Substitutions in a helical minibinder against the ATP synthase epsilon chain

A leucine on one of the target's strands lay at the heart of this site, within reach of both helices of a 63-residue minibinder. Around it were other hydrophobic side chains, several threonines and a few acidic residues. The target was the ATP synthase epsilon chain from Gammaproteobacteria. All structures and changes in binding described here came from computation, not measurement.

Target sequence: MDKCFRLNIVTTETKIYSGDSRKLIVTGVLGELEILYNHTPFLTSLAIGPIWFEDSSGKLNSFIMLGGILEVQPTVSTILGDSVIRADNLDEAAAIEAKANSERIFSKKGSNIDYAKVKNELAVAVAQLRLIRKLKDKR

Starting binder: SDDDAKIKYIAYLRLIISRMMYLVNKLLKKGKKNGDLSPEEQENYRFIKKKLKRYAKKVDKLQ

Predicted structure:
């Protein structure tokens, strides 16, 4: 019998999820993290990347988190963030183009380039492609 | 050492607190600019602020 923990995924504008979950997978700054029931207390920043969670009906849900905070307690986990990209809005061709464009800009040394912005755009594109590939593999 | 680990932990908590403050401040600025926050935004503000206060208190106790 798999135990559930309470999962809250809250952004500044909306509460994306509040309910039971059996599994949460996030992109930490040092790598992928998996959270299950009775996980030891933990607090970390989240990188731009996929989030997966199993909702109360047993359905796997996923989206791209554009940074945030994960707080883990044994029976309650909370994600706080600002912006997300929903799985329904993923576009593989657009993500491939965005990745290629960002990489091209990095290969050039220009005086008017906001490299922090381009780095974030690249991270978003890579995260989308990673999620798209995982969704295809589950078929 | 144990002292070095504690110092790094406090610094890490302050970075996390700083990120929570960013979220709270973003909601405060929206409220001032656009009038009142929506009921959902108000609930999210209270929720994030409560966690921010808890971690700020934790840092104070560790010092």

That leucine was target Leu80. Each mutant was made from the working design, meaning the best so far, and compared with it. Substituted residues always belong to the binder, and the residues they touch to the target.

The first mutant had glutamate in place of Arg19 and phenylalanine in place of Ile48. Arg19 had hydrogen bonded to target Ser45 and leaned on Ile69, while Ile48 touched Leu80. It was predicted to perform better and became the working design. Glu19 kept the arginine's contacts, and Phe48 reached beyond Leu80 to Val10, Thr11 and Thr12. The ring probably covered more of this surface, though the glutamate may also have helped.

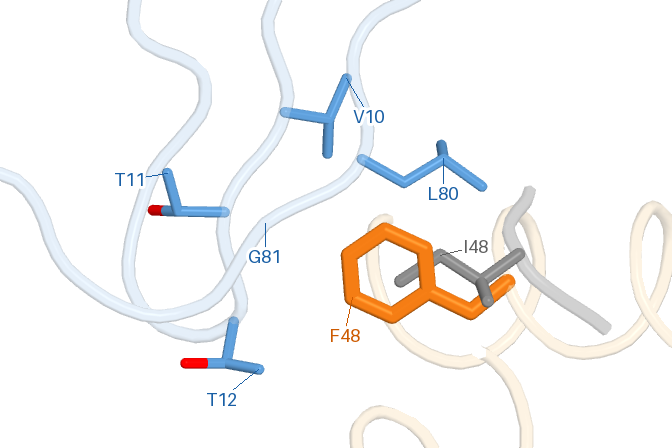
Phenylalanine (orange) in place of Ile48 (gray), with target Val10, Thr11, Thr12 and Leu80 in blue. Here and below, any dashes link polar atoms that lie close in one sampled model; the text counts only contacts that most of the models share.

Next came threonine in place of Leu23, which lay against target Thr12, Leu80, Gly81 and Asp82, and glutamine in place of Phe48, on the Val10 to Leu80 patch. Predicted affinity fell steeply. No reliable bound model emerged, plausibly because two greasy side chains beside Leu80 had turned polar.

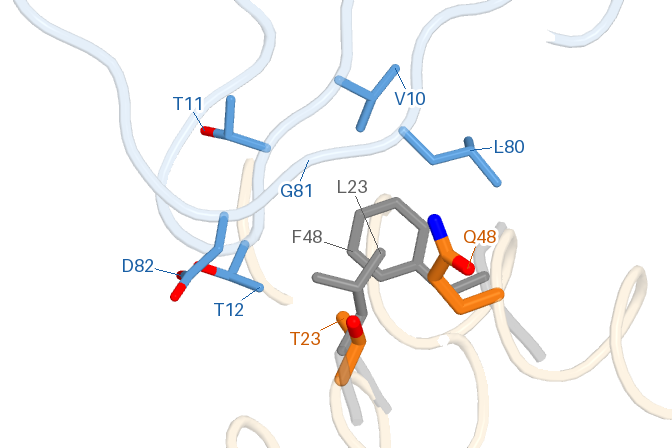
Gln48 and Thr23 laid onto the earlier pose, near target Val10, Thr12 and Leu80.

The third mutant put phenylalanine in place of Ile16, arginine in place of Glu19 and glutamine in place of Glu41. Ile16 had nestled against target Leu43, Thr44, Ser45 and Ile69, Glu19 met Ser45 and Ile69, and Glu41 touched Glu13. It fell far short of the working design in the prediction, and its placement was uncertain. The starting binder had accommodated Arg19, so crowding by Phe16 seemed a likelier cause.

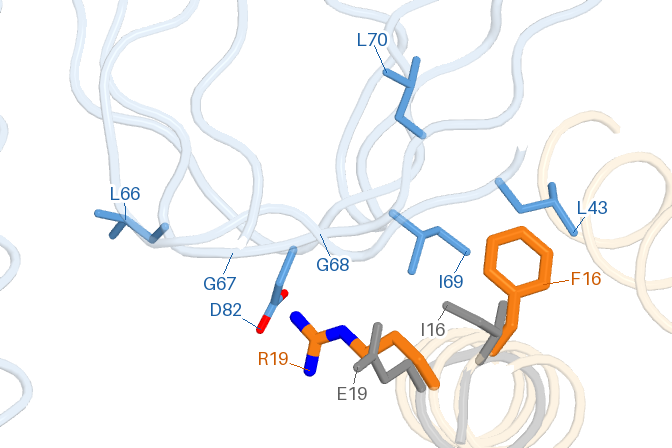
Phe16 and Arg19 near target Leu43, Gly68 and Ile69.

Another mutant had phenylalanine in place of Leu23, between target Thr12 and Asp82, and glutamine in place of Glu40, which hydrogen bonded to Thr14 and the Lys15 backbone. The computed verdict was much reduced binding. Phe23 kept the leucine's partners, but Gln40 lost those hydrogen bonds, and binder Glu41 sat near the like-charged target Glu13. Either effect, or the ring's bulk, could have been responsible.

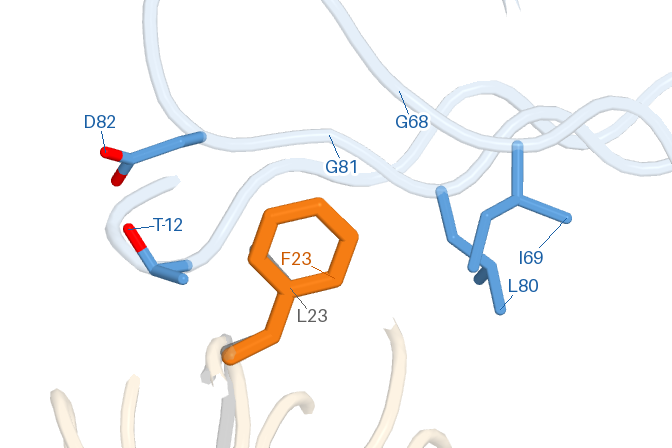
Phe23 beside target Thr12, Leu80, Gly81 and Asp82.

Then came leucine in place of Ile16, tyrosine in place of Glu19 and tyrosine in place of Arg54. The first two had flanked target Ser45 and Ile69, and Arg54 formed a salt bridge with Glu71. The predicted call was essentially no change, and the working design stayed. Leu16 kept most of its packing, Tyr19 traded the Ser45 bond for contact with Gly68, Ile69 and Gly81, and Tyr54 found no steady partner. Gains and losses may have cancelled.

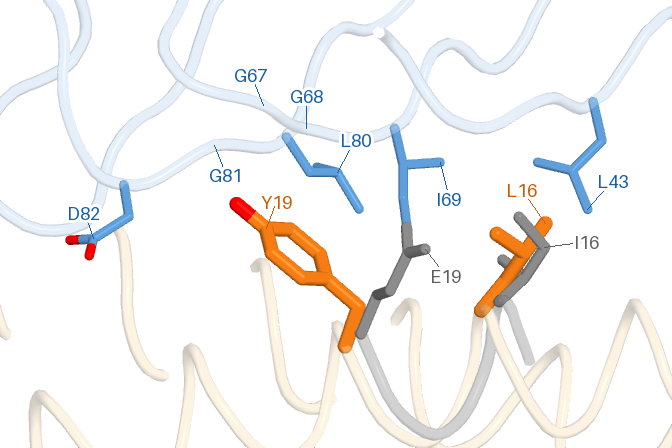
Leu16 and Tyr19 by target Leu43, Gly68, Ile69 and Gly81.

The sixth mutant carried isoleucine in place of Leu27, which touched target Thr12, and leucine in place of Phe48, which spanned Val10, Thr11, Thr12 and Leu80. It performed far worse in the model. Ile27 still met Thr12, whereas Leu48 reached only Leu80, so losing the ring's coverage was the likelier explanation.

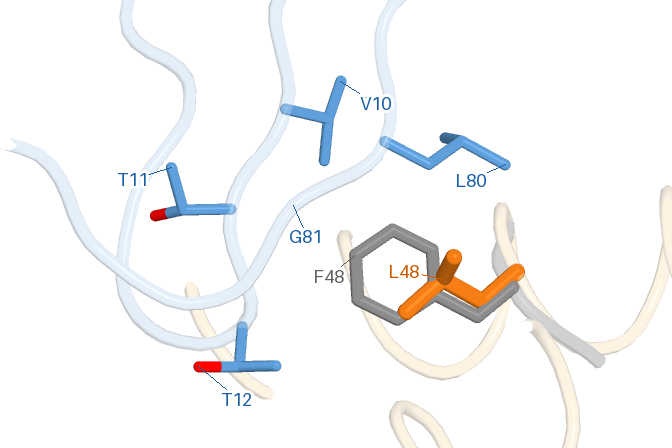
Leucine in place of Phe48, with target Val10, Thr11, Thr12 and Leu80.

Lysine in place of Glu19 was combined with glutamate in place of Met20 and leucine in place of Tyr55. Glu19 had bonded to target Ser45, Met20 covered Ile69 and Leu80, and Tyr55 rested on Leu43 while hydrogen bonding to Glu71. Expected affinity dropped sharply, and no convincing complex formed. A charge against hydrophobic side chains is usually costly, making Glu20 a suspect, but the tyrosine's hydroxyl was gone too.

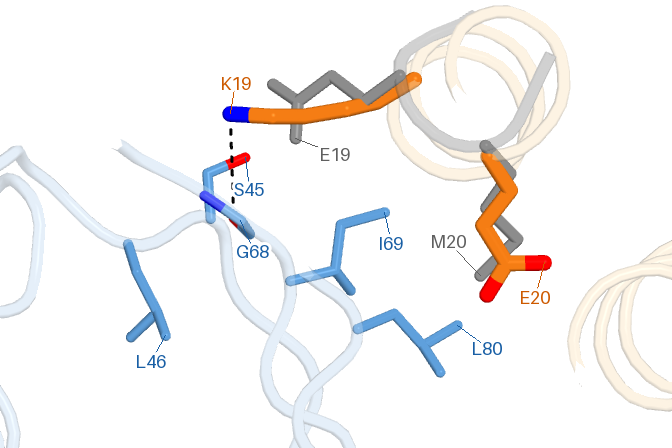
Lys19 and Glu20 near target Ser45, Ile69 and Leu80.

The eighth mutant again had phenylalanine in place of Ile16 and arginine in place of Glu19, at the target's Leu43, Ser45 and Ile69 patch, now leaving Glu41 alone. It was predicted to underperform the working design badly, with no trustworthy pose. This pair was therefore damaging even without Gln41, again probably through the bulk of Phe16.

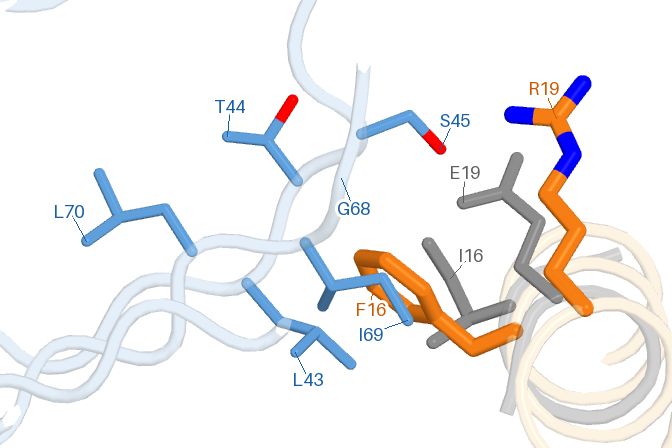
Phe16 and Arg19 laid onto the earlier pose, by target Leu43, Ser45 and Ile69.

Leucine in place of Ile16, beside target Leu43 and Ile69, was next paired with histidine in place of Leu27, the neighbor of Thr12. The modelled verdict was greatly weakened binding. The binder could not be placed with confidence. Since Leu16 had been tolerated in other company, the polar ring of His27 looked the more likely problem.

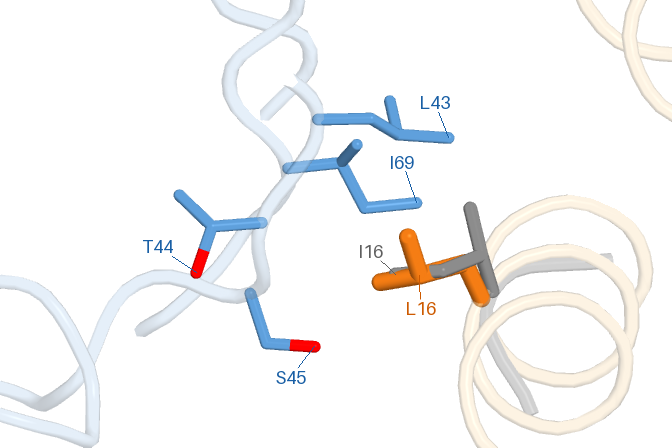
Leu16 among target Leu43, Thr44, Ser45 and Ile69.

The tenth mutant had histidine in place of both Lys51 and Arg54, and arginine in place of Tyr55. All had engaged target Glu71, the first two through salt bridges; Lys51 also touched Leu80, and Tyr55 Leu43. The prediction was a large loss of binding, without a dependable pose. Histidine is mostly uncharged at neutral pH, and Arg55 presumably could not make up for the lost bridges and aromatic packing.

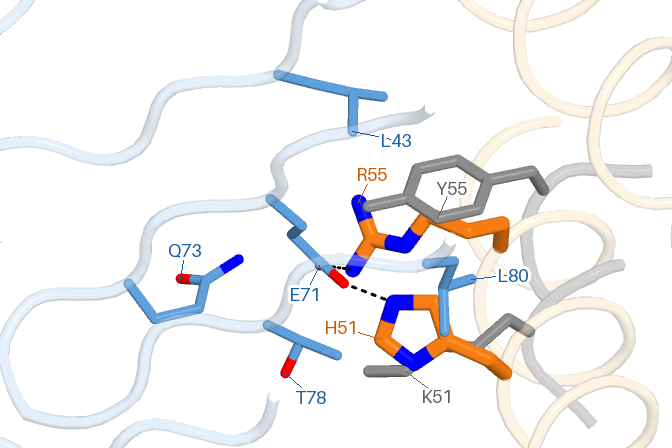
His51 and Arg55 near target Leu43, Glu71 and Leu80.

Valine in place of Ile16 came with leucine in place of Phe47 and tyrosine in place of Phe48. Ile16 had packed around target Leu43 and Ile69, and both rings met Val10 and Leu80, with Phe47 also on Thr78. This mutant was computed to perform far worse and gave no clear binding geometry. Two smaller side chains and an added hydroxyl may each have spoiled the fit.

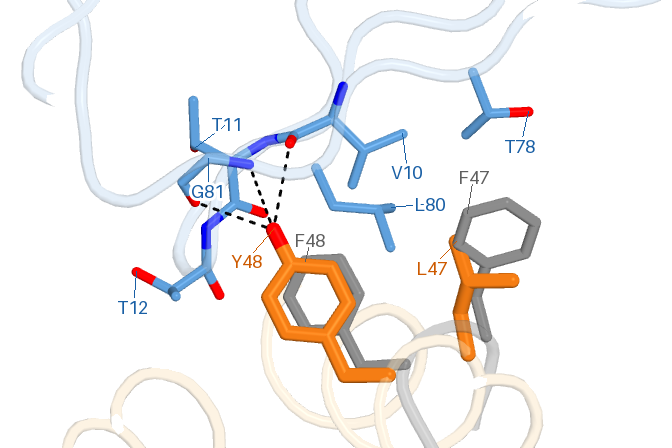
Tyr48 and Leu47 by target Val10, Thr78 and Leu80.

The twelfth mutant put glutamine in place of Glu41, which touched target Glu13, and arginine in place of Lys51, which met Glu71 and Leu80. Predicted affinity fell. Gln41 had no lasting contact, but Arg51 kept the salt bridge and Leu80 packing, and binder Lys30 gained a bridge to Glu13. The contacts did not explain the decline.

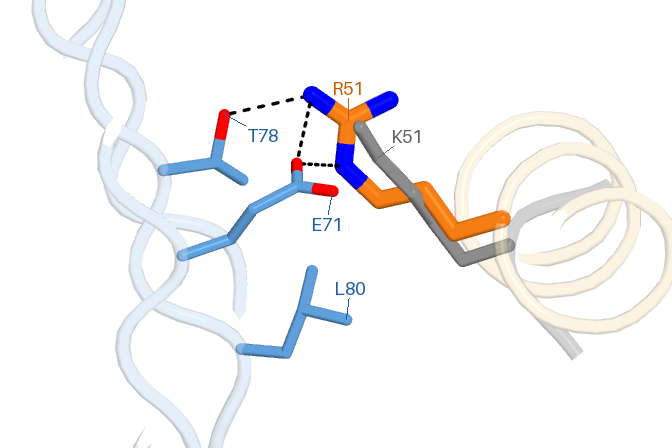
Arg51 with target Glu71, Thr78 and Leu80.

Next were histidine in place of Lys26, threonine in place of Asn44 and lysine in place of Tyr55. Lys26 had paired with target Asp82, Asn44 touched Val10 and bonded to the Thr11 backbone, and Tyr55 joined Leu43 and Glu71. The mutant ranked far below the working design in predicted binding, with its position unresolved. Disturbing polar contacts at separate points may simply have been too much.

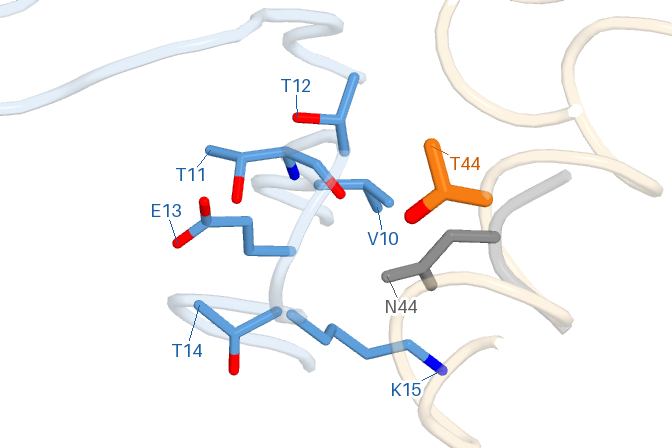
Thr44 laid onto the earlier pose, beside target Val10, Thr11 and Thr12.

The fourteenth mutant had lysine in place of Glu19, by target Ser45 and Ile69, along with arginine in place of Leu23 and methionine in place of Phe48, both on Thr12 and Leu80. The computed verdict was severely reduced binding, and no credible pose was found. Asp82 was nearby, but a charge over Leu80 and the missing ring probably outweighed any attraction.

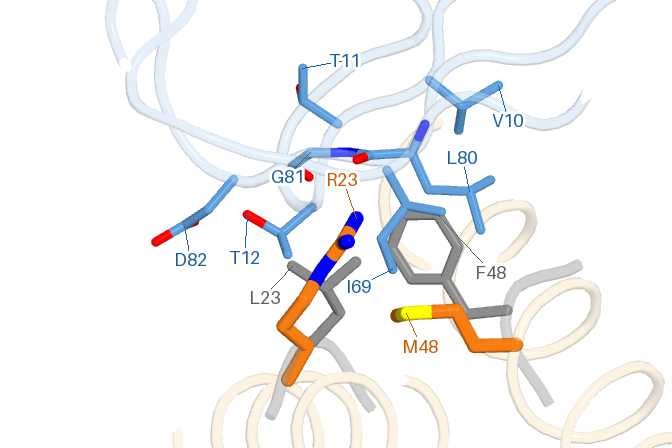
Arg23 and Met48 laid onto the earlier pose, near target Thr12, Leu80 and Asp82.

Glutamine in place of Glu43, the salt bridge partner of target Lys15, was tried with methionine in place of Phe47, which covered Val10, Thr78 and Leu80. The predicted call was much weaker binding. Gln43 only grazed Lys15, and Met47 held on to Val10 alone. Lost charge pairing and thinner packing could both have contributed.

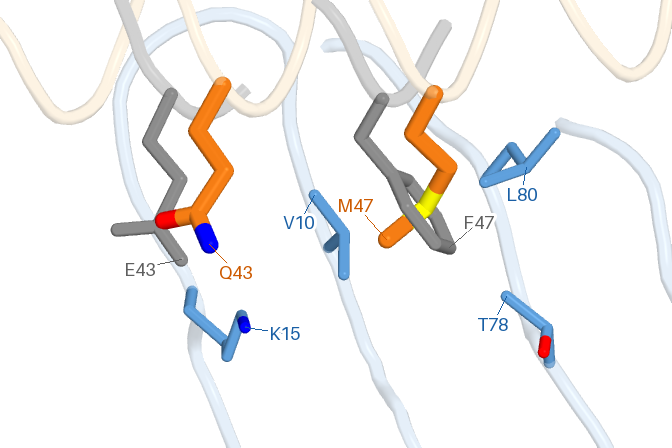
Met47 and Gln43 with target Val10, Lys15, Thr78 and Leu80.

The sixteenth mutant carried isoleucine in place of Leu27, arginine in place of Asn44 and phenylalanine in place of Lys51. Leu27 had touched target Thr12, Asn44 met Val10 and the Thr11 backbone, and Lys51 bridged to Glu71 beside Leu80. It performed better in the prediction and became the working design. Ile27 stayed on Thr12. Arg44 stretched along Val10, Glu13 and Thr14, hydrogen bonding to the backbone of Thr12 and Glu13, while Phe51 lay across Glu71, Thr78 and Leu80. Together these apparently repaid the lost salt bridge, perhaps because binder Arg54 still paired with Glu71.

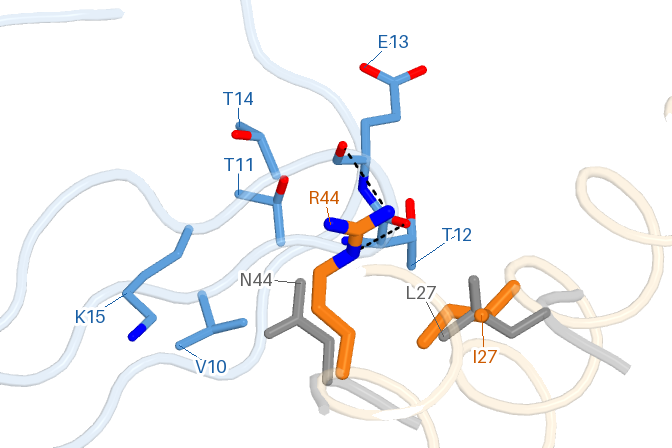
Arg44 and Ile27 by target Val10, Thr12, Glu13 and Thr14.

Then came asparagine in place of Arg44, which gripped the target's Thr12 and Glu13 loop, and isoleucine in place of Phe51, over Glu71, Thr78 and Leu80. Predicted affinity fell a long way. Asn44 returned to Val10 and the Thr11 backbone, and Ile51 touched the same residues as the ring had. The shorter reach at 44 and smaller surface at 51 were plausible causes, but could not be separated.

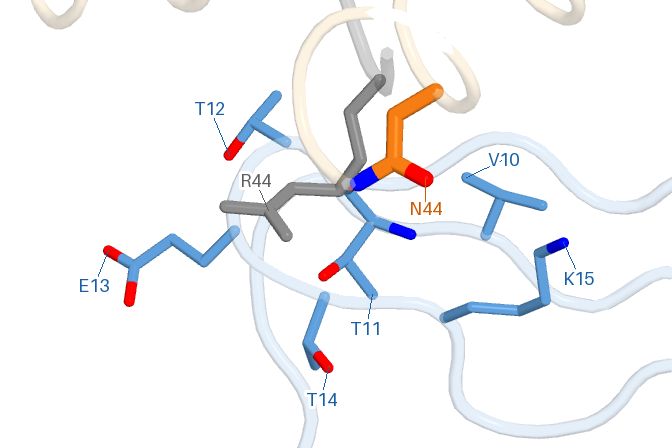
Asparagine in place of Arg44, with target Val10, Thr11, Thr12 and Glu13.

The best design overall was the sixteenth mutant, carrying Glu19, Ile27, Arg44, Phe48 and Phe51. It had a confidently modelled interface and was predicted to bind far better than the starting binder.

Final binder: SDDDAKIKYIAYLRLIISEMMYLVNKILKKGKKNGDLSPEEQERYRFFKKFLKRYAKKVDKLQ

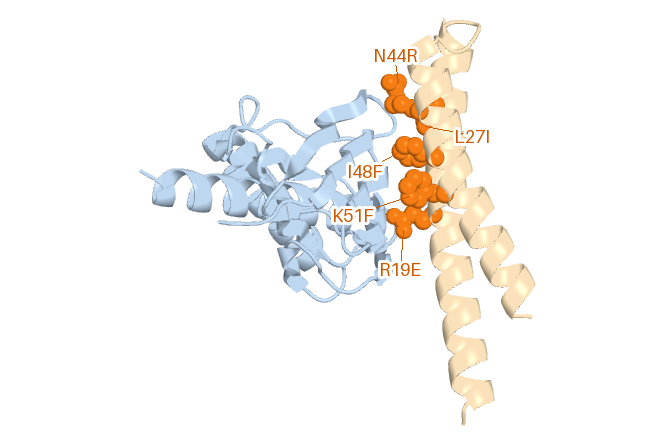
The final complex, target pale blue and binder pale orange, with side chains that differ from the start as orange spheres.

Substitutions always came in groups, so lessons about single positions remained inferences. The predictions favored phenylalanines at binder positions 47, 48 and 51, covering target Leu80 and its neighbors Val10 and Thr78. On the other helix they favored medium-sized nonpolar side chains: Ile16 and Met20 toward target Ile69, and Leu23 and Ile27 toward Thr12. Position 19 seemed more forgiving, with glutamate retained.

Around that core, the models favored a long arginine at binder position 44 to reach the target's loop backbone, positive charges at 26, 30 and 54 facing target Asp82, Glu13 and Glu71, and Tyr55 to combine packing with a hydrogen bond. They argued against shrinking the rings at 47, 48 or 51, adding a bulky ring at 16 or 23, neutralizing binder Glu40 or Glu43, and putting polar or charged side chains at 20, 23, 27 or 48.